The target is a glutaredoxin domain-containing protein from Bacillaceae.

Target sequence: MSKKDVLIYISSNCQRNNRLLDQLDEWDINYEKKNVTENPEYMKELQGKGIFGTPVTFIDGEPILGMQKSKLKHALGIGKQSFGKN

Starting nanobody, numbered sequentially along the chain: QVKLQQSGGGLVQPGGSLRLSCAASESISSDNVMGWYRQAPGNQRELVATISSGGSTNYADSVKGRFTISRDNAKNTVYLQMNNLEPGDTAVYYCNLEEPGGEFFLLLYWGQGTQVTVSS

Predicted complex (target, then binder):
């Protein structure tokens, strides 16, 4: 599994953040957090990327909005096993 | 794109009162949270109060019993009644709207900010 650069923008008082963070912790993923409520400059970073909400997970610089488990698993390489040939 | 227009604020003596208002420019989802945050110079932006579309409220400990959040859903407007103001309440106050964007994504909108100054 290659090392992934994982960065999560979150907001305060949002239970949706907790569910995402809990899921990443269950997957044993190392990540950095940026709280846009506490630091408005982080919200400006997101807005400069055309993103107007949270949570957003950047994996090697590519954004995934919200808690899209299938996209997150794919980007993080979670659940990859040797697949038989179809 | 929703825009939040704030009004109210200003200069008041300690013990005084102010009422802040914030209106959404367009229709918003029926499932949303509106609220107020504040930021004094050199500090992080901090929660003051929130109110859900269903009327559930939450307050920072520092304002409980002095501030009251309310909303008018027909006007998509949130209000903050601030009583017994103290110098420590001096800050720029920001209105906030959070609404669902799908897939557990929340759209975040912020008002332009209004200065509240409490000085003796």
């Amino acid at each position: 599994m290659s090392k992934k650069d994982v960065l999560i923008y979150i907001s305060s008082n949002c239970q949706r953040n907790n569910r995402l963070l809990d899921q990443l912790d269950e997957w044993d993923i190392n990540y950095e957090k940026k709280n846009v409520t506490e630091n408005p400059e982080y919200m400006k970073e997101l807005q400069g990327k055309g993103i107007f909400g949270t949570p957003v997970t950047f994996i090697d610089g590519e954004p995934i909005l919200g808690m899209q488990k299938s996209k997150l698993k794919h980007a993080l390489g979670i659940g990859k096993q040797s697949f038989g040939k179809n | 794109q929703v825009k939040l227009q704030q009004s109210g604020g200003g200069l008041v003596q300690p013990g005084g009162s102010l009422r802040l208002s914030c209106a959404a420019s367009e229709s918003i989802s029926s499932d949303n949270v509106m609220g107020w945050y504040r930021q004094a110079p050199g500090n992080q932006r901090e929660l003051v109060a929130t109110i859900s579309s269903g009327g559930s409220t939450n307050y920072a400990d520092s304002v409980k019993g002095r501030f009251t959040i309310s909303r008018d859903n027909a006007k998509n407007t949130v209000y903050l009644q601030m009583n017994n103001l103290e110098p420590g309440d001096t800050a720029v106050y920001y209105c906030n709207l959070e609404e669902p964007g799908g897939e557990f994504f929340l759209l975040l909108y912020w008002g332009q900010g209004t200065q509240v100054t409490v000085s003796s």

All structures and binding outcomes here are computed predictions, untested by experiment.

## Variant 1: F105W

Under F105W, predicted affinity goes down. Phe105, in the binder's CDR3 loop, rests against the target's Ile51, Gly53, Thr54, Pro55, Leu65 and Gly66. Tryptophan yields no reliable pose, perhaps because its larger ring does not fit there. The starting design remains the reference, the best design so far.

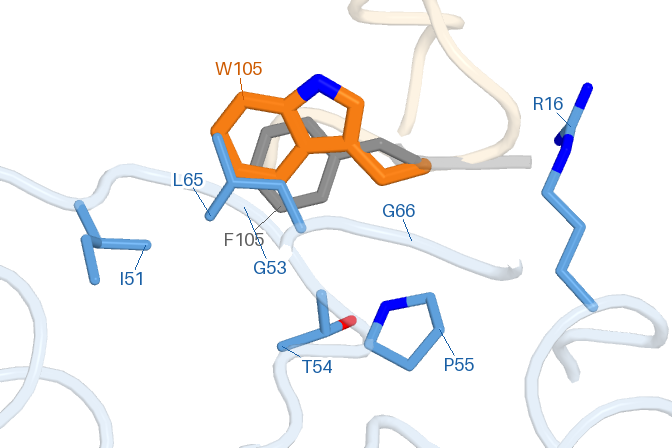
F105W near target Ile51, Pro55 and Leu65, with the old side chain gray, the new one orange and target residues blue. The close-ups each come from a single predicted structure, whose polar contacts are dashed; a bond that most other predictions lack is treated as absent in the text.

## Variant 2: E103Y and F104D

As a result of E103Y and F104D, predicted affinity increases. Tyr103 keeps the glutamate's backbone hydrogen bond to target Met67 and its packing on Gln68. Phe104 lay against target Arg16, Arg19 and Met67; Asp104 still touches Arg16 and Met67 and forms salt bridges with both arginines. Charge pairing is a plausible benefit, but this variant cannot separate the two mutations. Both enter the reference.

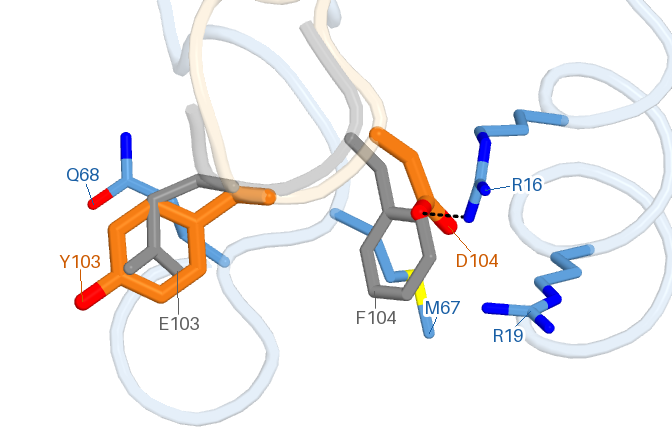
E103Y and F104D with target Arg16, Arg19, Met67 and Gln68.

## Variant 3: T50I

The T50I variant is predicted to bind more strongly than the reference. Neither threonine nor isoleucine at this CDR2 position touches the target steadily. Elsewhere, the binder's framework gains contacts with target Thr37: Arg45 hydrogen-bonds to its backbone and Trp110 packs against it. The effect is presumably indirect, and Ile50 is carried forward.

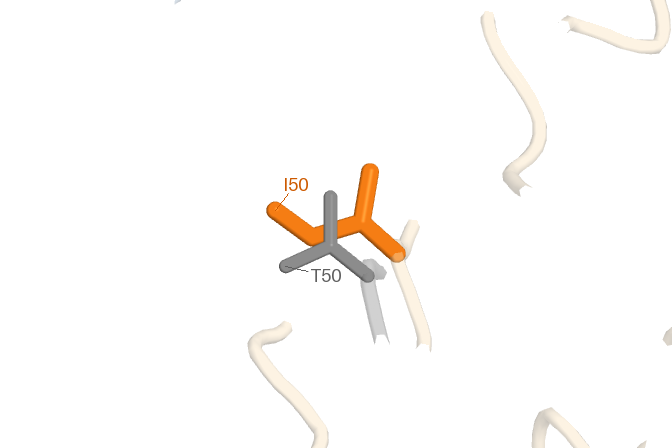
T50I, with no target residue close enough to draw.

## Variant 4: Y103F and D104H

Under Y103F and D104H, modelled affinity goes down. Phe103 preserves the tyrosine's contacts. His104 keeps only target Met67, losing the packing on Arg16 and the salt bridge to Arg19, the one bridge present in the current reference. The missing negative charge is a likely cause, though both positions changed. Neither mutation is kept.

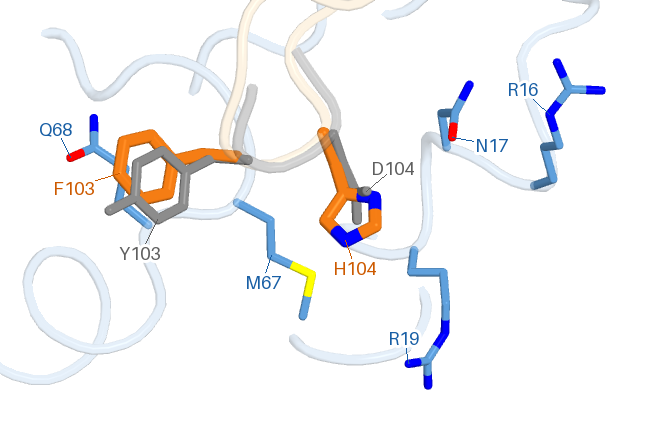
Y103F and D104H with target Arg16, Arg19, Met67 and Gln68.

## Variant 5: Y103G

As a result of Y103G, predicted affinity decreases. Glycine loses both the packing on target Gln68 and the backbone hydrogen bond to Met67. That bond needs no side chain, so its loss suggests that the more flexible loop no longer stays in place. Tyr103 is retained.

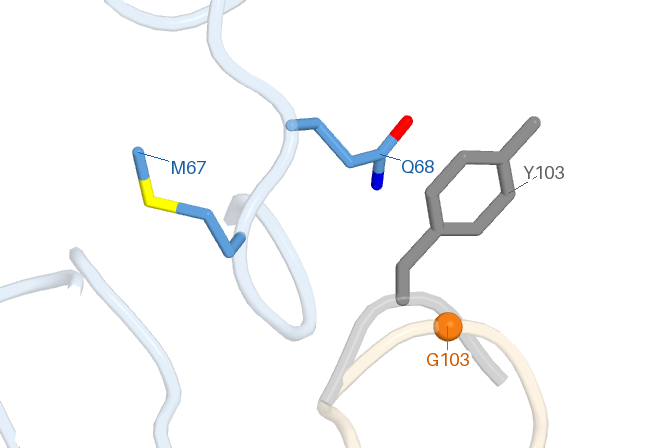
Y103G beside target Met67 and Gln68.

## Variant 6: Y103E

Restoring the original glutamate with Y103E gives a variant expected to bind less strongly than the reference. The contacts with target Met67 and Gln68 survive, but binder Leu107 loses its packing on target Phe52. Tyrosine may help position the rest of the loop, and it stays.

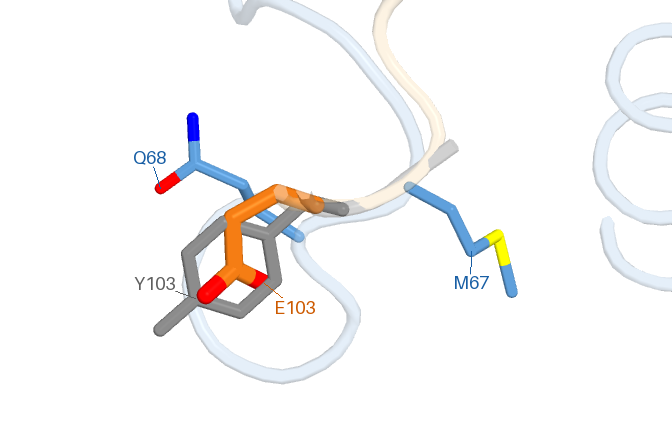
Y103E next to target Met67 and Gln68.

## Variant 7: D104W and F105N

Under D104W and F105N, predicted affinity falls sharply. No dependable pose emerges. Tryptophan removes the charge that paired with target Arg19, while asparagine puts a small polar group where a ring lay against Ile51 and Leu65. Either could be responsible, and both are discarded.

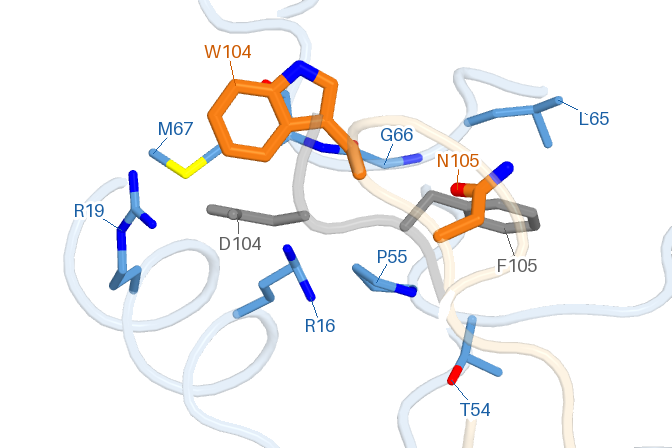
D104W and F105N with target Arg16, Arg19, Pro55, Leu65 and Met67.

## Variant 8: L108P

As a result of L108P, computed affinity decreases greatly. In the reference, CDR3 residue Leu108 packs against target Met43 and Thr54 and shares a backbone hydrogen bond with Phe52. Proline has no amide hydrogen to donate and restricts the backbone, which may explain why the complex cannot be modelled with confidence. Leu108 remains.

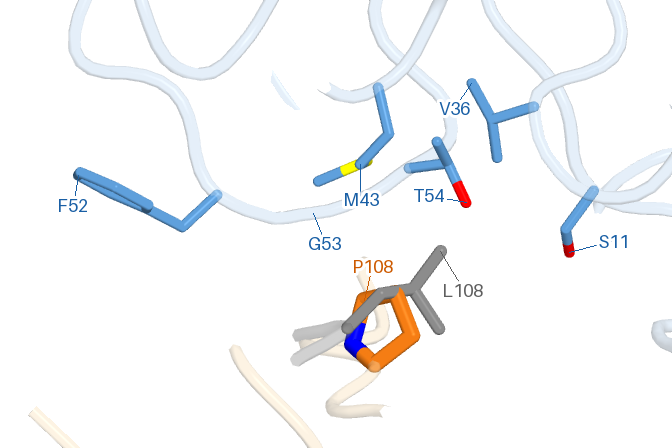
L108P among target Met43, Phe52, Gly53 and Thr54.

## Variant 9: D104F

The D104F variant is predicted to bind less strongly than the reference. The restored phenylalanine touches target Arg16, Arg19 and Met67 but cannot form a salt bridge, and binder Leu107 again leaves target Phe52. This single mutation shows that aspartate is preferred here in its own right, probably for its charge. Asp104 is retained.

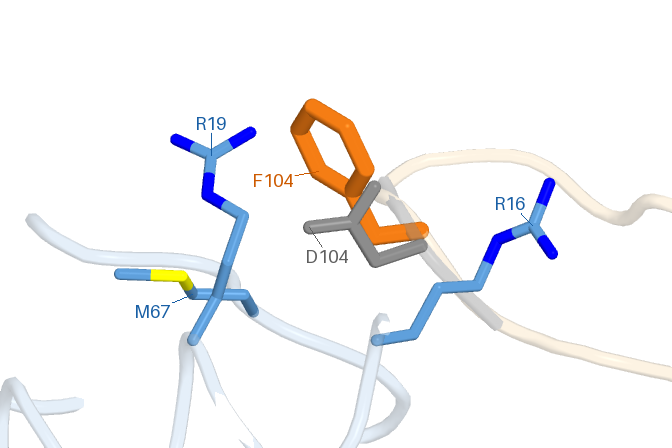
D104F against target Arg16, Arg19 and Met67.

## Variant 10: D104F and L107E

Under D104F and L107E, predicted affinity drops steeply. The variant has no credible pose. It gives up the salt bridge to target Arg19 and puts a charge where Leu107 met the ring of target Phe52. D104F alone was less damaging, so the glutamate probably adds to the loss. The reference is unchanged.

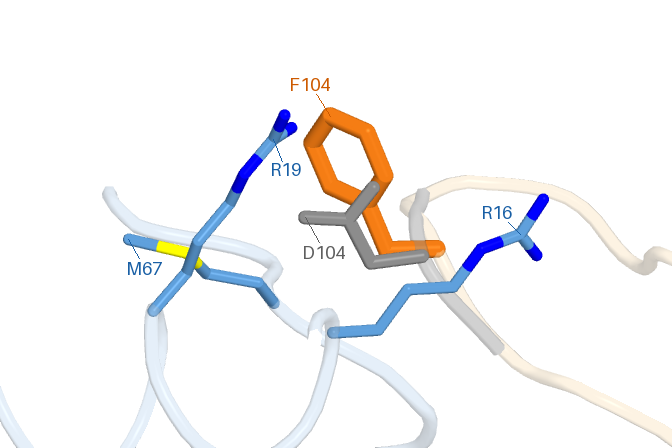
The D104F mutation of this pair, with target Arg16, Arg19 and Met67.

## Variant 11: L107I

As a result of L107I, modelled affinity increases. Leucine packed against target Phe52, whereas isoleucine only grazes Phe52 and Gly53, so the contacts do not explain the gain. Isoleucine branches close to the backbone and tends to favor extended conformations, which might steady this stretch of CDR3. Ile107 joins the reference.

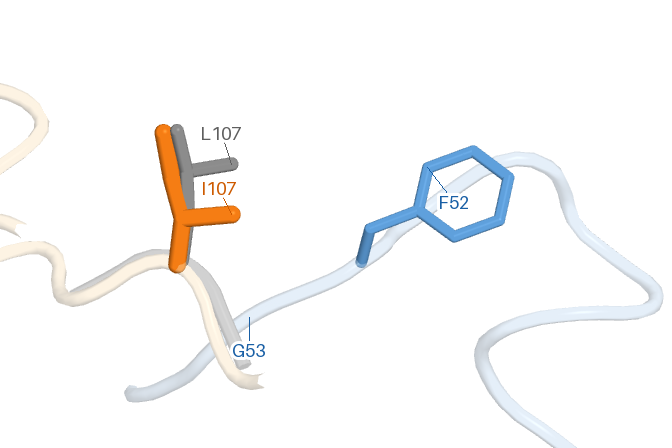
L107I near target Phe52 and Gly53.

## Variant 12: L106A

The L106A variant is expected to bind about as strongly as the reference. Alanine keeps both the packing on target Arg16 and the backbone hydrogen bond to Thr54, and binder Phe105 gains a contact with target Val56. Position 106 seems to contribute mostly through its backbone. With no clear gain, Leu106 stays.

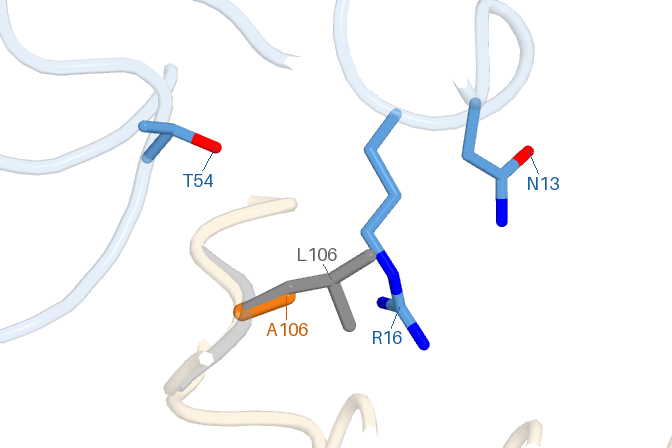
L106A with target Asn13, Arg16 and Thr54.

## Variant 13: Y103E with Ile107 present

Under Y103E, now made in the Ile107 reference, predicted affinity goes down markedly. Glu103 loses target Met67 and Gln68 and merely brushes Arg19, while binder Arg45 loses a hydrogen bond to the backbone of target Val36. Changes so far apart suggest that the binder has shifted. The same mutation cost less in variant 6, so context appears to matter. Tyr103 is kept.

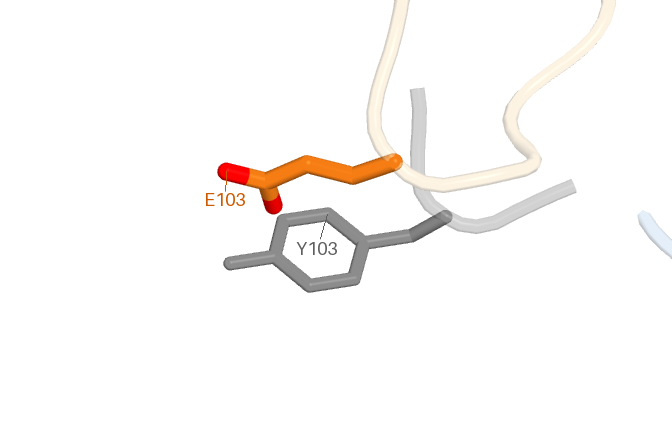
Y103E with the old binder laid onto the new pose, and no target residue near enough to draw.

## Variant 14: Y103W

As a result of Y103W, predicted affinity decreases substantially. Tryptophan retains the contacts with target Met67 and Gln68, but binder Leu108 no longer packs on target Thr54. The larger ring may disturb the loop, although the contacts hardly account for so large a drop. The reference stands.

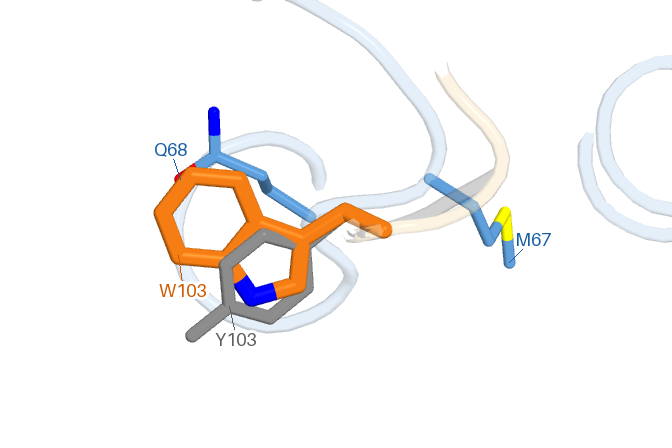
Y103W alongside target Met67 and Gln68.

## Variant 15: Y103F

The Y103F variant is predicted to bind about as well as the reference. Phenylalanine keeps the backbone bond to target Met67 and the packing on Gln68, so tyrosine's hydroxyl looks dispensable. This also points to His104 as the likelier cause of the loss in variant 4, although that variant still had Leu107. Tyr103 remains.

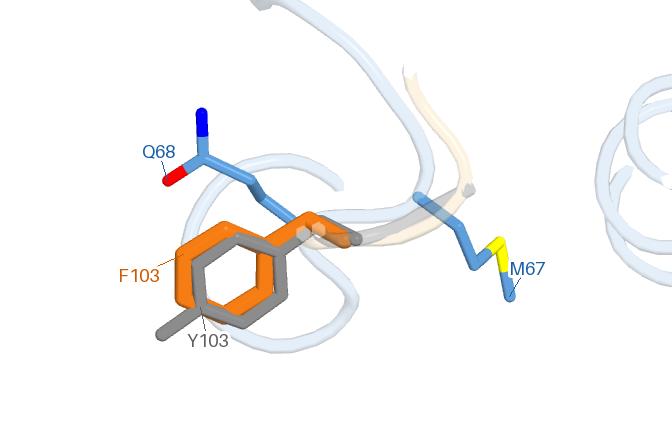
Y103F beside target Met67 and Gln68.

## Variant 16: I107R

Under I107R, computed affinity goes down steeply. Like isoleucine, arginine makes only glancing contact with target Phe52 and Gly53. Farther away, binder Arg45 loses its backbone hydrogen bond and its packing with target Glu38. A long, charged side chain at 107 may alter how the whole binder sits, so Ile107 is retained.

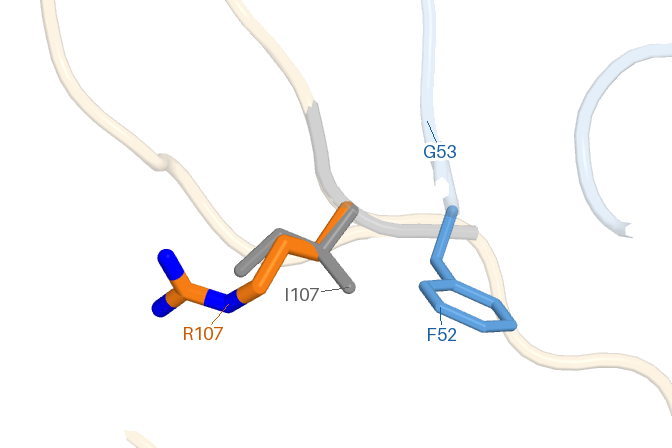
I107R near target Phe52 and Gly53.

## Variant 17: I107P

As a result of I107P, predicted affinity decreases sharply. The light contact with target Phe52 and Gly53 gives way to a complex with no trustworthy pose. Binder residues 106 and 108 both make backbone hydrogen bonds to the target, and a proline between them probably distorts that arrangement. The mutation is dropped.

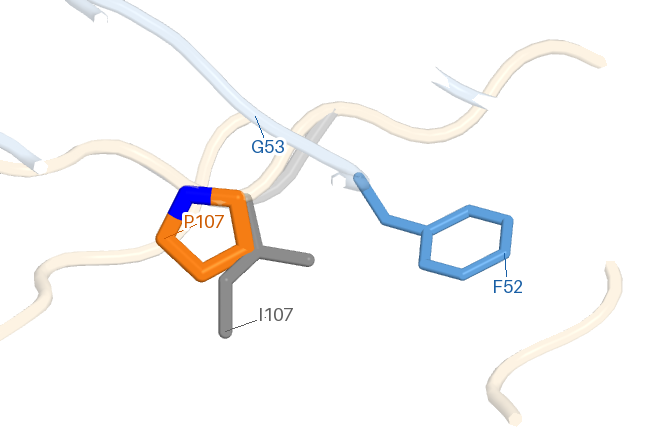
I107P next to target Phe52 and Gly53.

## The final design and the target's preferences

The best design overall is variant 11, carrying T50I, E103Y, F104D and L107I. It is predicted to bind far better than the starting nanobody, and its modelled interface is moderately confident.

Final sequence: QVKLQQSGGGLVQPGGSLRLSCAASESISSDNVMGWYRQAPGNQRELVAIISSGGSTNYADSVKGRFTISRDNAKNTVYLQMNNLEPGDTAVYYCNLEEPGGYDFLILYWGQGTQVTVSS

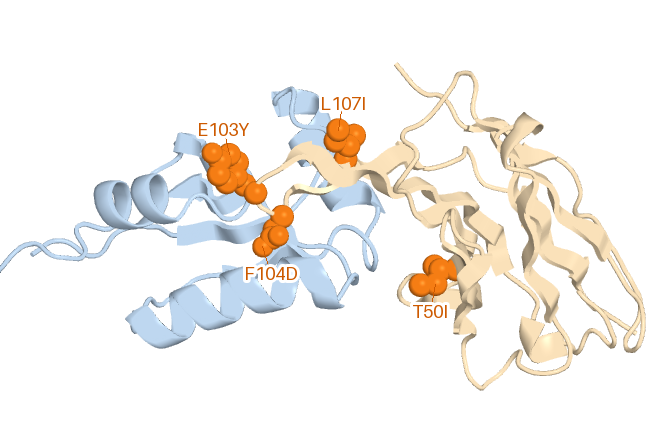
The final complex, with the target pale blue, the binder pale orange and side chains that differ from the start as orange spheres.

The predictions favor a CDR3 whose backbone hydrogen-bonds at positions 103, 106 and 108 to target Met67, Thr54 and Phe52, respectively. They favor tyrosine or phenylalanine at 103, against Gln68, and aspartate at 104, beside Arg16 and Arg19. Phenylalanine suits 105, on the surface around Ile51, Pro55 and Leu65, and leucine suits 108, against Met43, though few alternatives were tried at either. Position 106 accepts leucine or alanine. Isoleucine is preferred at 107 and 50 despite little or no direct contact. The binder's framework residues Tyr37, Gln44, Arg45 and Trp110, never mutated here, form a second patch on target Val36, Thr37, Glu38 and Pro40.

The predictions disfavor glycine or glutamate at 103, tryptophan at 103 or 105, loss of the negative charge at 104, a charged side chain at 107, and proline at 107 or 108.